The target is a YjcQ family protein from Eubacteriales, or possibly one domain of it.

Target sequence: MFKSTKEFDSAMKDILVQIRDGIAVNSLSSSIDEGDFNAALAECVDRRYLSGLSYQRTMDGKPHFSLTDVRVTYSGLTFIESH

Starting minibinder sequence: SPEEEAEAKAKGMEVILEIIPIVAEESAKALRGVPDKKEREAEAKKILENNATFFSNSLMKEKEKEGGMPFEKKADLYAYLMTKMRAILAELLA

Computed backbone of the complex, before any changes:
């Protein structure tokens, strides 16, 4: 669980930077817990920082992602630059 | 306990069965914009392989932490996902 908004923003930025730099979603590296990673990824989708990626919550309450053509949006790039 | 394990595996299977049509439907939405049959088939293969890889990896990690995975091997889960998602996707694009 993220302890601060700064920690949460850092996780999102790390995801967005890797995808911007051409890293496939299946190849993303992260040092954080899987649940926290998925929360950060889901938030990137919710904030429209990524396109070609969607998620739905299954009966267990966890987000499960569908990948078609994942790209960083303009607002995602703006987020990277301001954090 | 064996009873707790069996219940966990059943719940795990229900999540897997819930995921499959969701991925197929999202894939179909993306693929309907691809008019050329050969391009659409190539793109479908890429999309399904990426998703099956993503889900088999993430769901097997959950097994390591929580138990409740009905598949012993990641490769078996991957093959199951590919088979089921491909079948539903073919129906949706027909």
């Amino acid at each position: 669980m993220f302890k601060s908004t700064k920690e949460f923003d850092s996780a999102m930025k790390d995801i967005l930077v890797q995808i911007r730099d051409g890293i496939a979603v299946n190849s993303l590296s992260s040092s954080i817990d899987e649940g926290d990673f998925n929360a950060a990824l889901a938030e990137c989708v919710d904030r429209r920082y990524l396109s070609g990626l969607s998620y739905q919550r299954t009966m267990d309450g966890k987000p499960h992602f569908s990948l078609t053509d994942v790209r960083v949006t303009y607002s995602g790039l703006t987020f990277i630059e301001s954090h | 306990s064996p009873e707790e394990e069996a219940e966990a595996k059943a719940k795990g299977m229900e999540v897997i069965l819930e995921i499959i049509p969701i991925v197929a439907e999202e894939s179909a939405k993306a693929l309907r914009g691809v008019p050329d049959k050969k391009e659409r088939e190539a793109e479908a293969k890429k999309i399904l392989e990426n998703n099956a890889t993503f889900f088999s990896n993430s769901l097997m990690k959950e097994k390591e932490k929580e138990g409740g995975m009905p598949f012993e091997k990641k490769a078996d889960l991957y093959a199951y996902l590919m088979t089921k998602m491909r079948a539903i996707l073919a129906e949706l694009l027909a």

Every structure here, and every judgment of whether binding rises, falls or holds steady, comes from computation rather than measurement.

## Position 22, phenylalanine

Does the replacement I22->F, in the binder's first helix, make it a weaker binder of the target? Not weaker; the prediction is stronger, in fact. Isoleucine packs only against the target's Q56, whereas phenylalanine also reaches S54, Y55 and S66. A flat ring probably covers these strand residues better than a short, branched side chain can. This mutant becomes the reference, the best design so far and the basis for the next replacement.

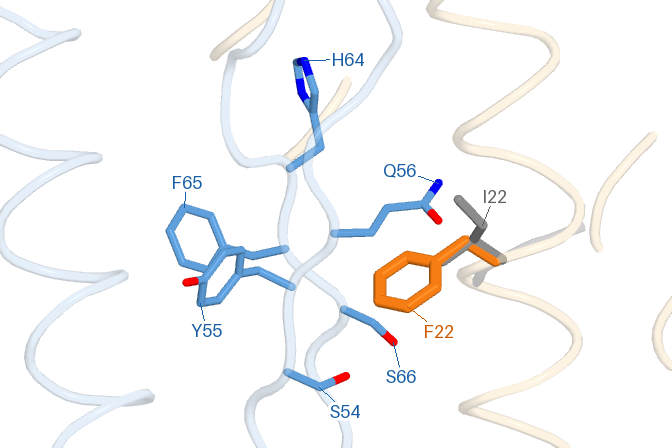
I22->F beside target residues S54 to Q56 and H64 to S66, with the old side chain gray, the new one orange and the target's residues blue. Throughout, dashed lines are the polar contacts of just the one model drawn; some don't hold up in repeat predictions, and the text doesn't count them.

## Position 14, tyrosine

Could E14->Y, earlier in the same helix, boost affinity? No, predicted binding stays about level. Glutamate and tyrosine both rest against M59 in a target loop. The ring finds no additional partner, and the reference keeps E14.

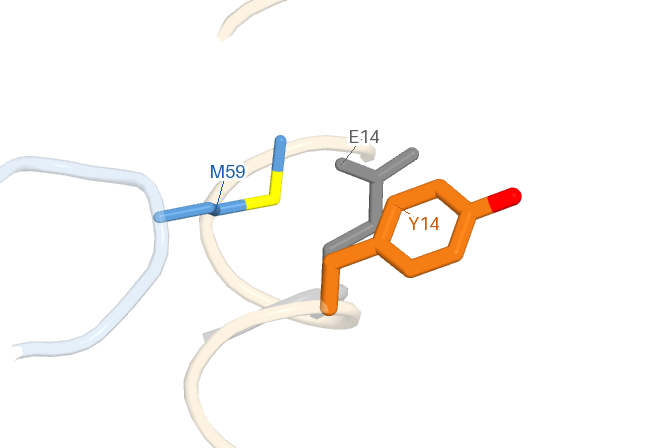
E14->Y with the target's M59.

## Position 18, alanine

Would E18->A leave the binder holding the target any differently from the reference? No, essentially no differently in the model. In the first helix, E18 packs against the target's T58 and M59 and hydrogen-bonds to the M59 backbone. Alanine keeps only a backbone hydrogen bond to the target's Q56, and the binder's E14 and V15 lose touch with M59 and D60, respectively. These contacts apparently add little on balance. E18 stays.

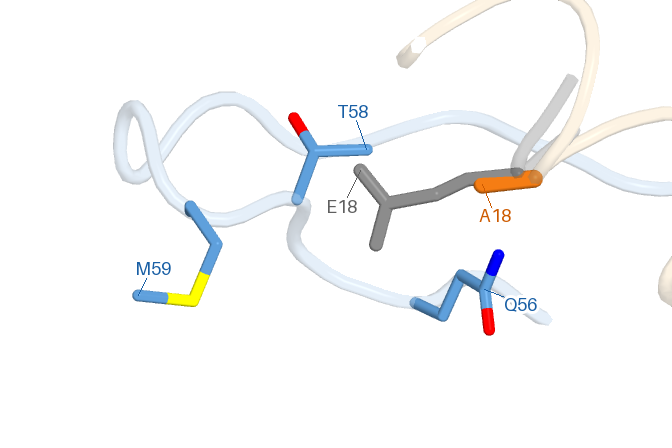
E18->A with the target's Q56, T58 and M59.

## Position 51, arginine

Does N51->R, in the binder's second helix, weaken binding? Yes, it is predicted to be far weaker. Asparagine packs against the target's L67 and hydrogen-bonds to its backbone. With arginine, the binder cannot be placed reliably on the target, so the new contacts are unknown. A long, charged side chain plausibly cannot fit where a compact amide meets the strand. N51 is kept.

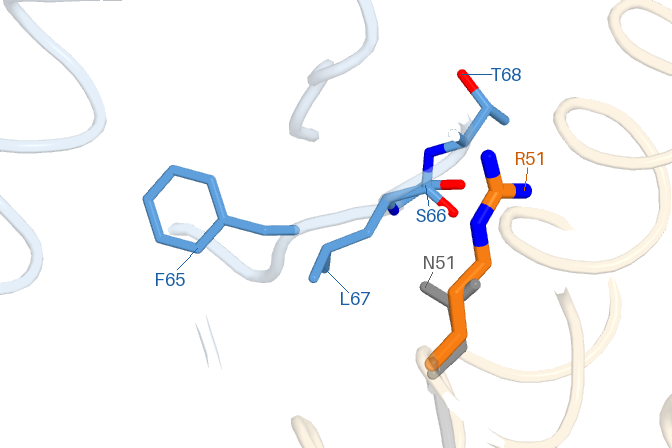
N51->R laid onto the earlier design's pose, with the target's F65, S66, L67 and T68.

## Position 22, glutamate

Could F22->E strengthen the binder's hold? No, the model expects it to reduce binding. Glutamate retains the target's Q56 but gives up the ring's packing on S54, Y55 and S66. The binder's E26 also loses a hydrogen bond to the target's S54. This suggests that the patch rewards broad coverage, which a flexible, charged side chain supplies poorly. F22 remains.

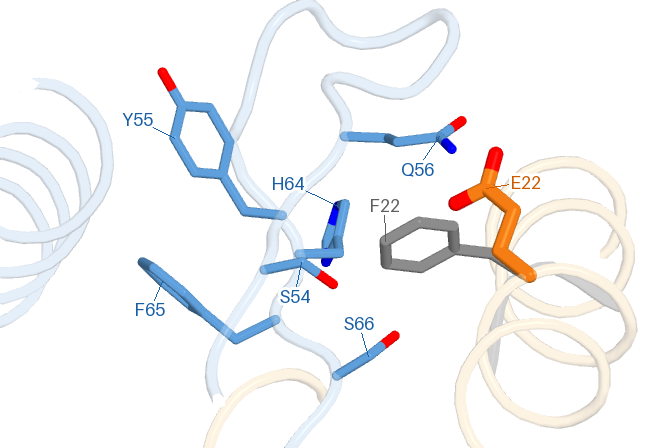
F22->E with the target's S54 to Q56 and H64 to S66.

## Position 54, arginine

Would F54->R, in the second helix, make any difference? Yes, the computed binding is much weaker. Phenylalanine packs against the target's V25, N26, F65 and L67, a mostly hydrophobic group. Arginine keeps all but V25, and trades a backbone hydrogen bond with N26 for a bond to the F65 backbone.

Other binder residues suffer too: V15 leaves the target's H64, N50 loses its backbone bond to N26, and N51 stops packing on L67. Placing a charge among oily side chains is probably costly and may unsettle the wider interface. The reference keeps F54.

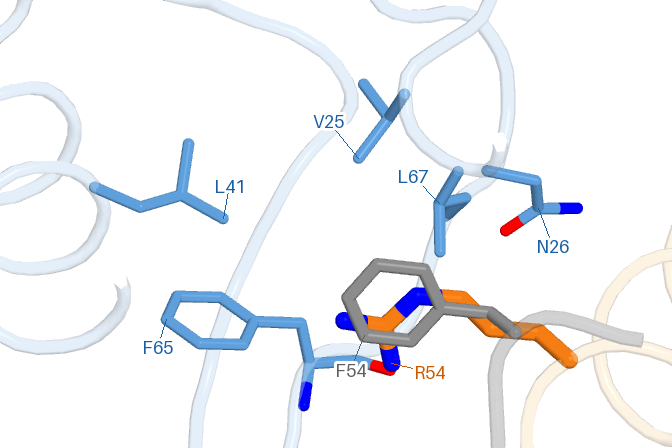
F54->R with the target's V25, N26, L41, F65 and L67.

## Position 13, leucine

Is the binder any weaker with M13->L in its first helix? Not weaker, just about equivalent by prediction. Neither methionine nor leucine makes lasting contact with the target, so this exchange of hydrophobic side chains has little to act on. M13 stays.

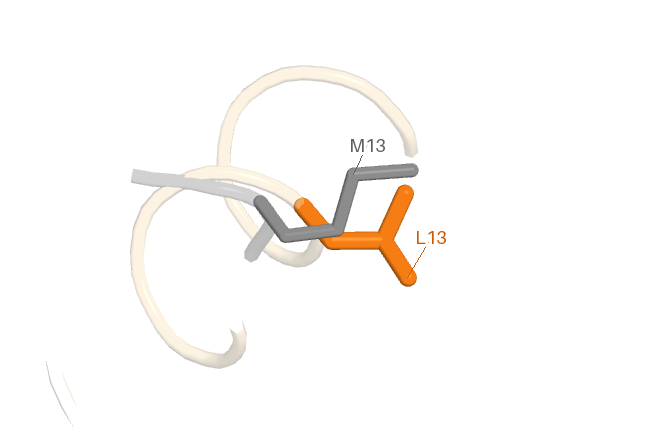
M13->L, with no target residue near enough to draw.

## Position 30, tyrosine

Could A30->Y, farther along the first helix, raise affinity? Yes, it is predicted to boost binding. Alanine touches only T68 in a target loop, while tyrosine packs against both T68 and D69. The larger side chain seems to cover surface that a methyl group cannot reach, and a ring with a polar tip is a reasonable match for these polar neighbors. This mutant, carrying F22 and Y30, becomes the reference.

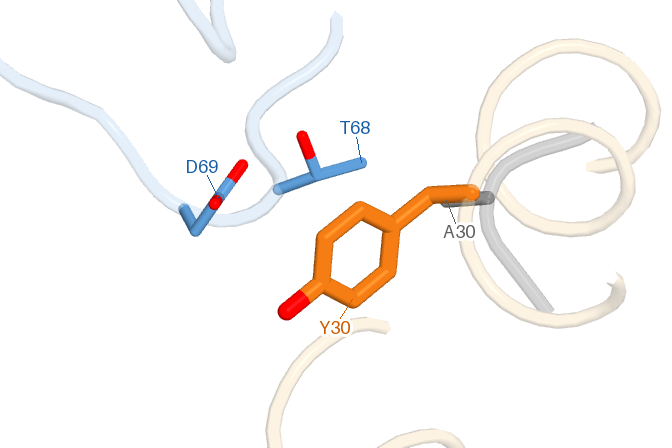
A30->Y with the target's T68 and D69.

## Position 27, alanine

Would the binder attach any differently with S27->A in the first helix? No, the computed binding is essentially unchanged. Serine only grazes the target's T68, and alanine does the same. The hydroxyl seems to contribute little, and the replacement is not carried forward.

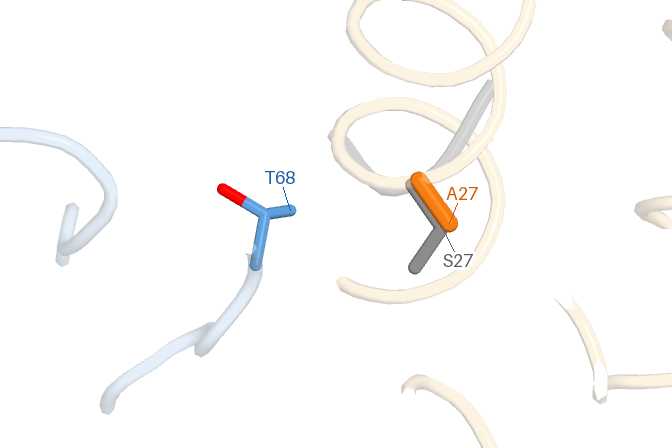
S27->A with the target's T68.

## Position 55, histidine

Does F55->H, in the second helix, loosen the binder's grip? No, the model has it binding more tightly. Histidine preserves phenylalanine's packing on the target's H64 and F65 and adds a hydrogen bond to the F65 backbone. A ring containing nitrogen can both lie against a strand and pair with its exposed polar groups, which may explain the gain.

Elsewhere, the binder's V23 now packs on the target's S66 and its S58 hydrogen-bonds to the target's E34, while its F54 stops packing on N26. These shifts may also contribute. H55 joins F22 and Y30 in the new reference.

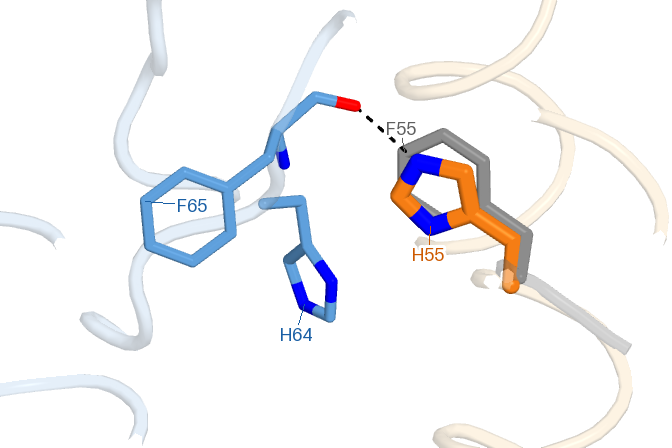
F55->H with the target's H64 and F65.

## Position 72, lysine

Could the charge reversal E72->K improve binding? No, binding is expected to stay level. This residue lies in a binder loop, and neither side chain keeps any steady contact with the target, so its charge seems to matter little. E72 is retained.

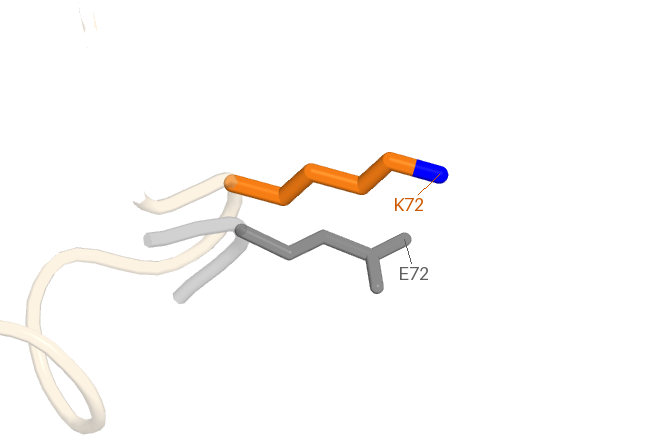
E72->K, with no target residue close enough to show.

## Position 22, tryptophan

Would F22->W bind any differently from the reference? Yes, more weakly, according to the prediction. Tryptophan packs on the same target residues as phenylalanine, S54, Y55, Q56 and S66, so the contacts alone do not explain the drop. The double ring may simply fit less comfortably. Phenylalanine is kept, having outperformed isoleucine, glutamate and tryptophan here.

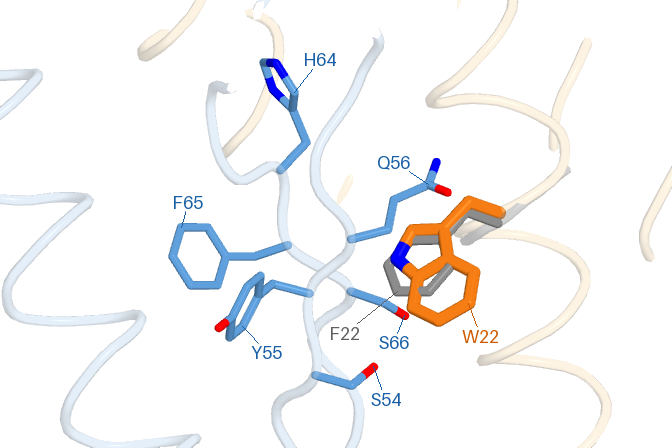
F22->W with the target's S54 to Q56 and H64 to S66.

## Position 54, isoleucine

Does F54->I make for a weaker binder? Yes, a weaker one in the model. Phenylalanine in the reference packs on the target's V25, F65 and L67 and makes a backbone hydrogen bond to N26. Isoleucine packs only on N26 and L67, and that bond disappears, as does the one between the binder's S58 and the target's E34.

Both isoleucine and arginine lose V25. Together they suggest that this site needs the ring's reach and shape as well as a nonpolar side chain. F54 stays.

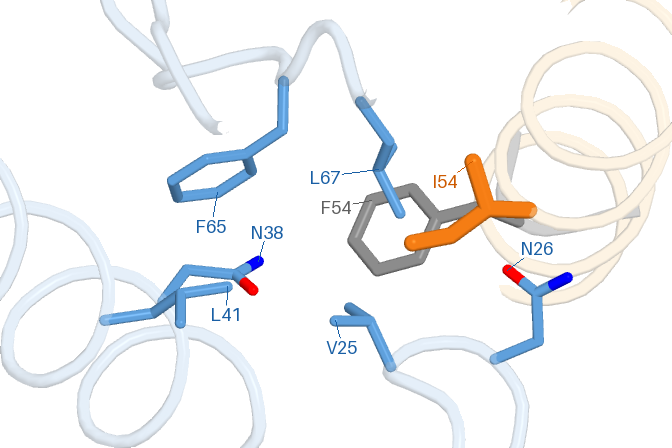
F54->I with the target's V25, N26, N38, L41, F65 and L67.

## Position 62, aspartate

Could E62->D, in the second helix, increase affinity? No, predicted binding holds about steady. Glutamate packs on the target's K62 and forms a salt bridge with it, but also lies near the like-charged D60. The shorter aspartate keeps the salt bridge while losing both the packing and the close approach to D60, changes that may offset each other. The reference keeps E62.

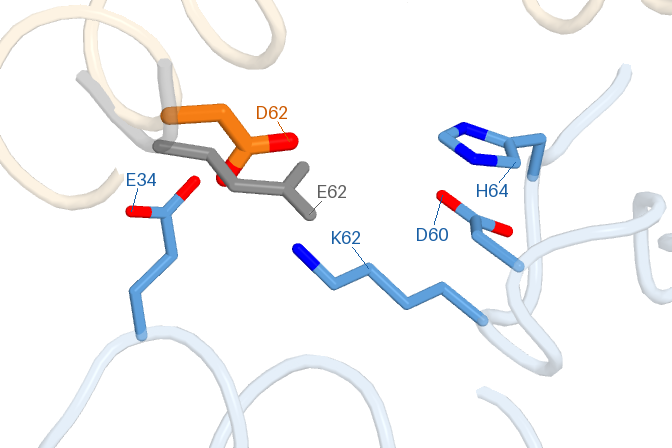
E62->D with the target's E34, D60, K62 and H64.

## Position 59, methionine

Would L59->M, also in the second helix, alter binding? No, hardly at all in the prediction. Leucine just brushes the target's H64, and methionine has no consistent contact. The binder's V15 also loses its packing on the target's D60, at no evident cost. L59 remains.

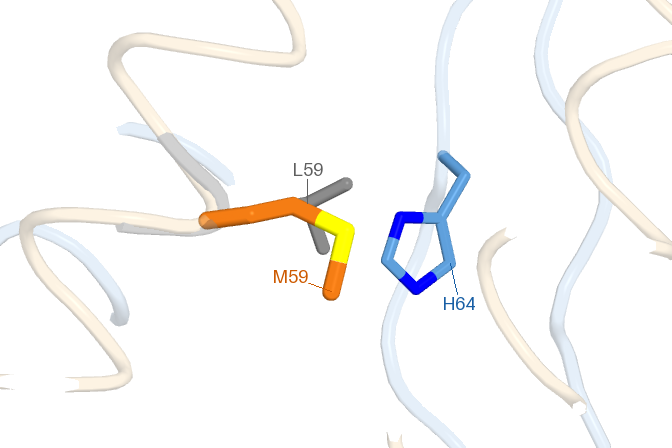
L59->M with the target's H64.

## Position 23, alanine

Does V23->A, in the first helix, weaken the interaction? Yes, it is computed to be weaker. Valine packs against the target's S66, which alanine scarcely reaches. Removing the branches probably leaves a gap over the strand, so even this modest contact appears useful. V23 is kept.

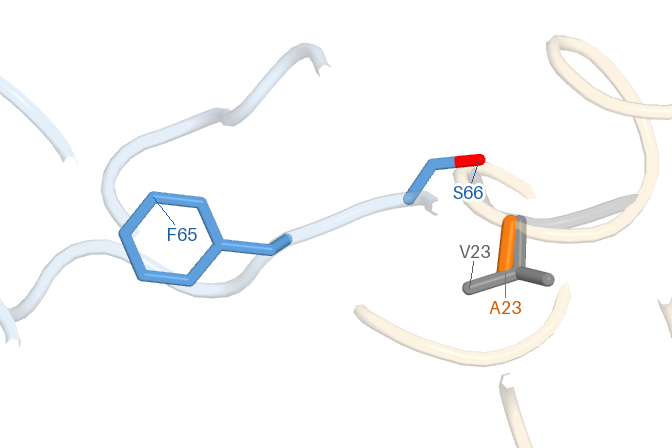
V23->A with the target's F65 and S66.

## Position 27, alanine revisited

Could S27->A boost binding now that the reference carries H55? No, the predicted binding again stays level. Serine lightly touches the target's S66 and T68, and alanine only skims T68. These glancing contacts seem to count for little, and S27 stays.

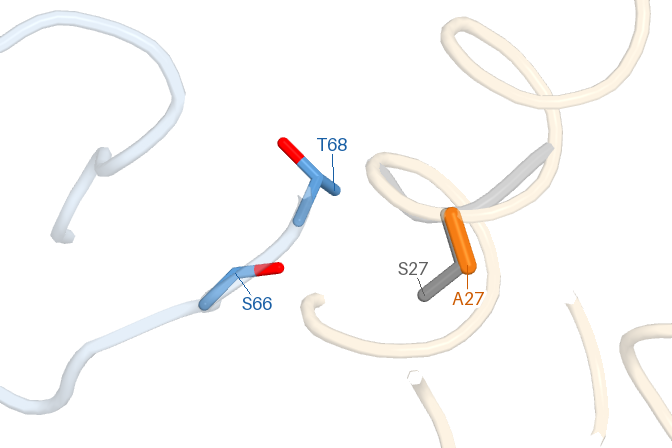
S27->A with the target's S66 and T68.

## What this target favors

The best design carries I22->F, A30->Y and F55->H, and is predicted to bind far better than the starting one, with a confidently modelled interface.

Final sequence: SPEEEAEAKAKGMEVILEIIPFVAEESAKYLRGVPDKKEREAEAKKILENNATFHSNSLMKEKEKEGGMPFEKKADLYAYLMTKMRAILAELLA

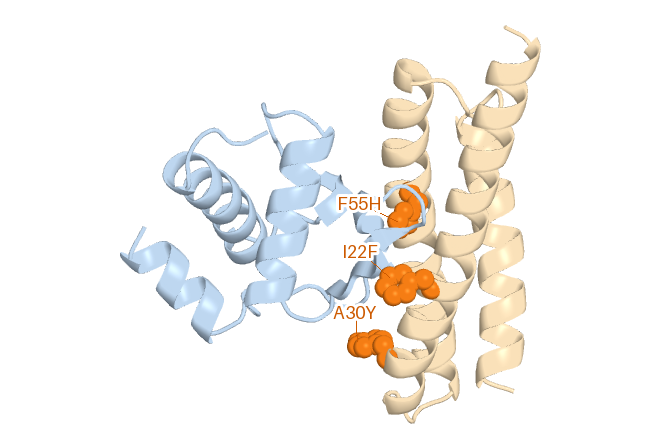
The whole final complex, with the target pale blue, the binder pale orange and the side chains that differ from the start as orange spheres.

The predictions favor a binder whose helices cover the target's strands around S54 to Q56 and H64 to L67. On the first helix, that means phenylalanine at 22 across S54, Y55, Q56 and S66, valine's bulk at 23 against S66, and tyrosine at 30 reaching T68 and D69. On the second, it means phenylalanine at 54 against V25, F65 and L67, flanked by polar side chains that hydrogen-bond to the target's backbone: asparagine at 51 for L67 and histidine at 55 for F65.

Either acidic residue at binder position 62 maintains the salt bridge to the target's K62. The replacements tried at binder positions 13, 14, 18, 27, 59 and 72 make little predicted difference.

The predictions argue most strongly against arginine at binder positions 51 and 54. They also disfavor isoleucine at 54, alanine at 23, and glutamate, tryptophan or the original isoleucine at 22. Added bulk seems to help only where its shape fits the target's surface.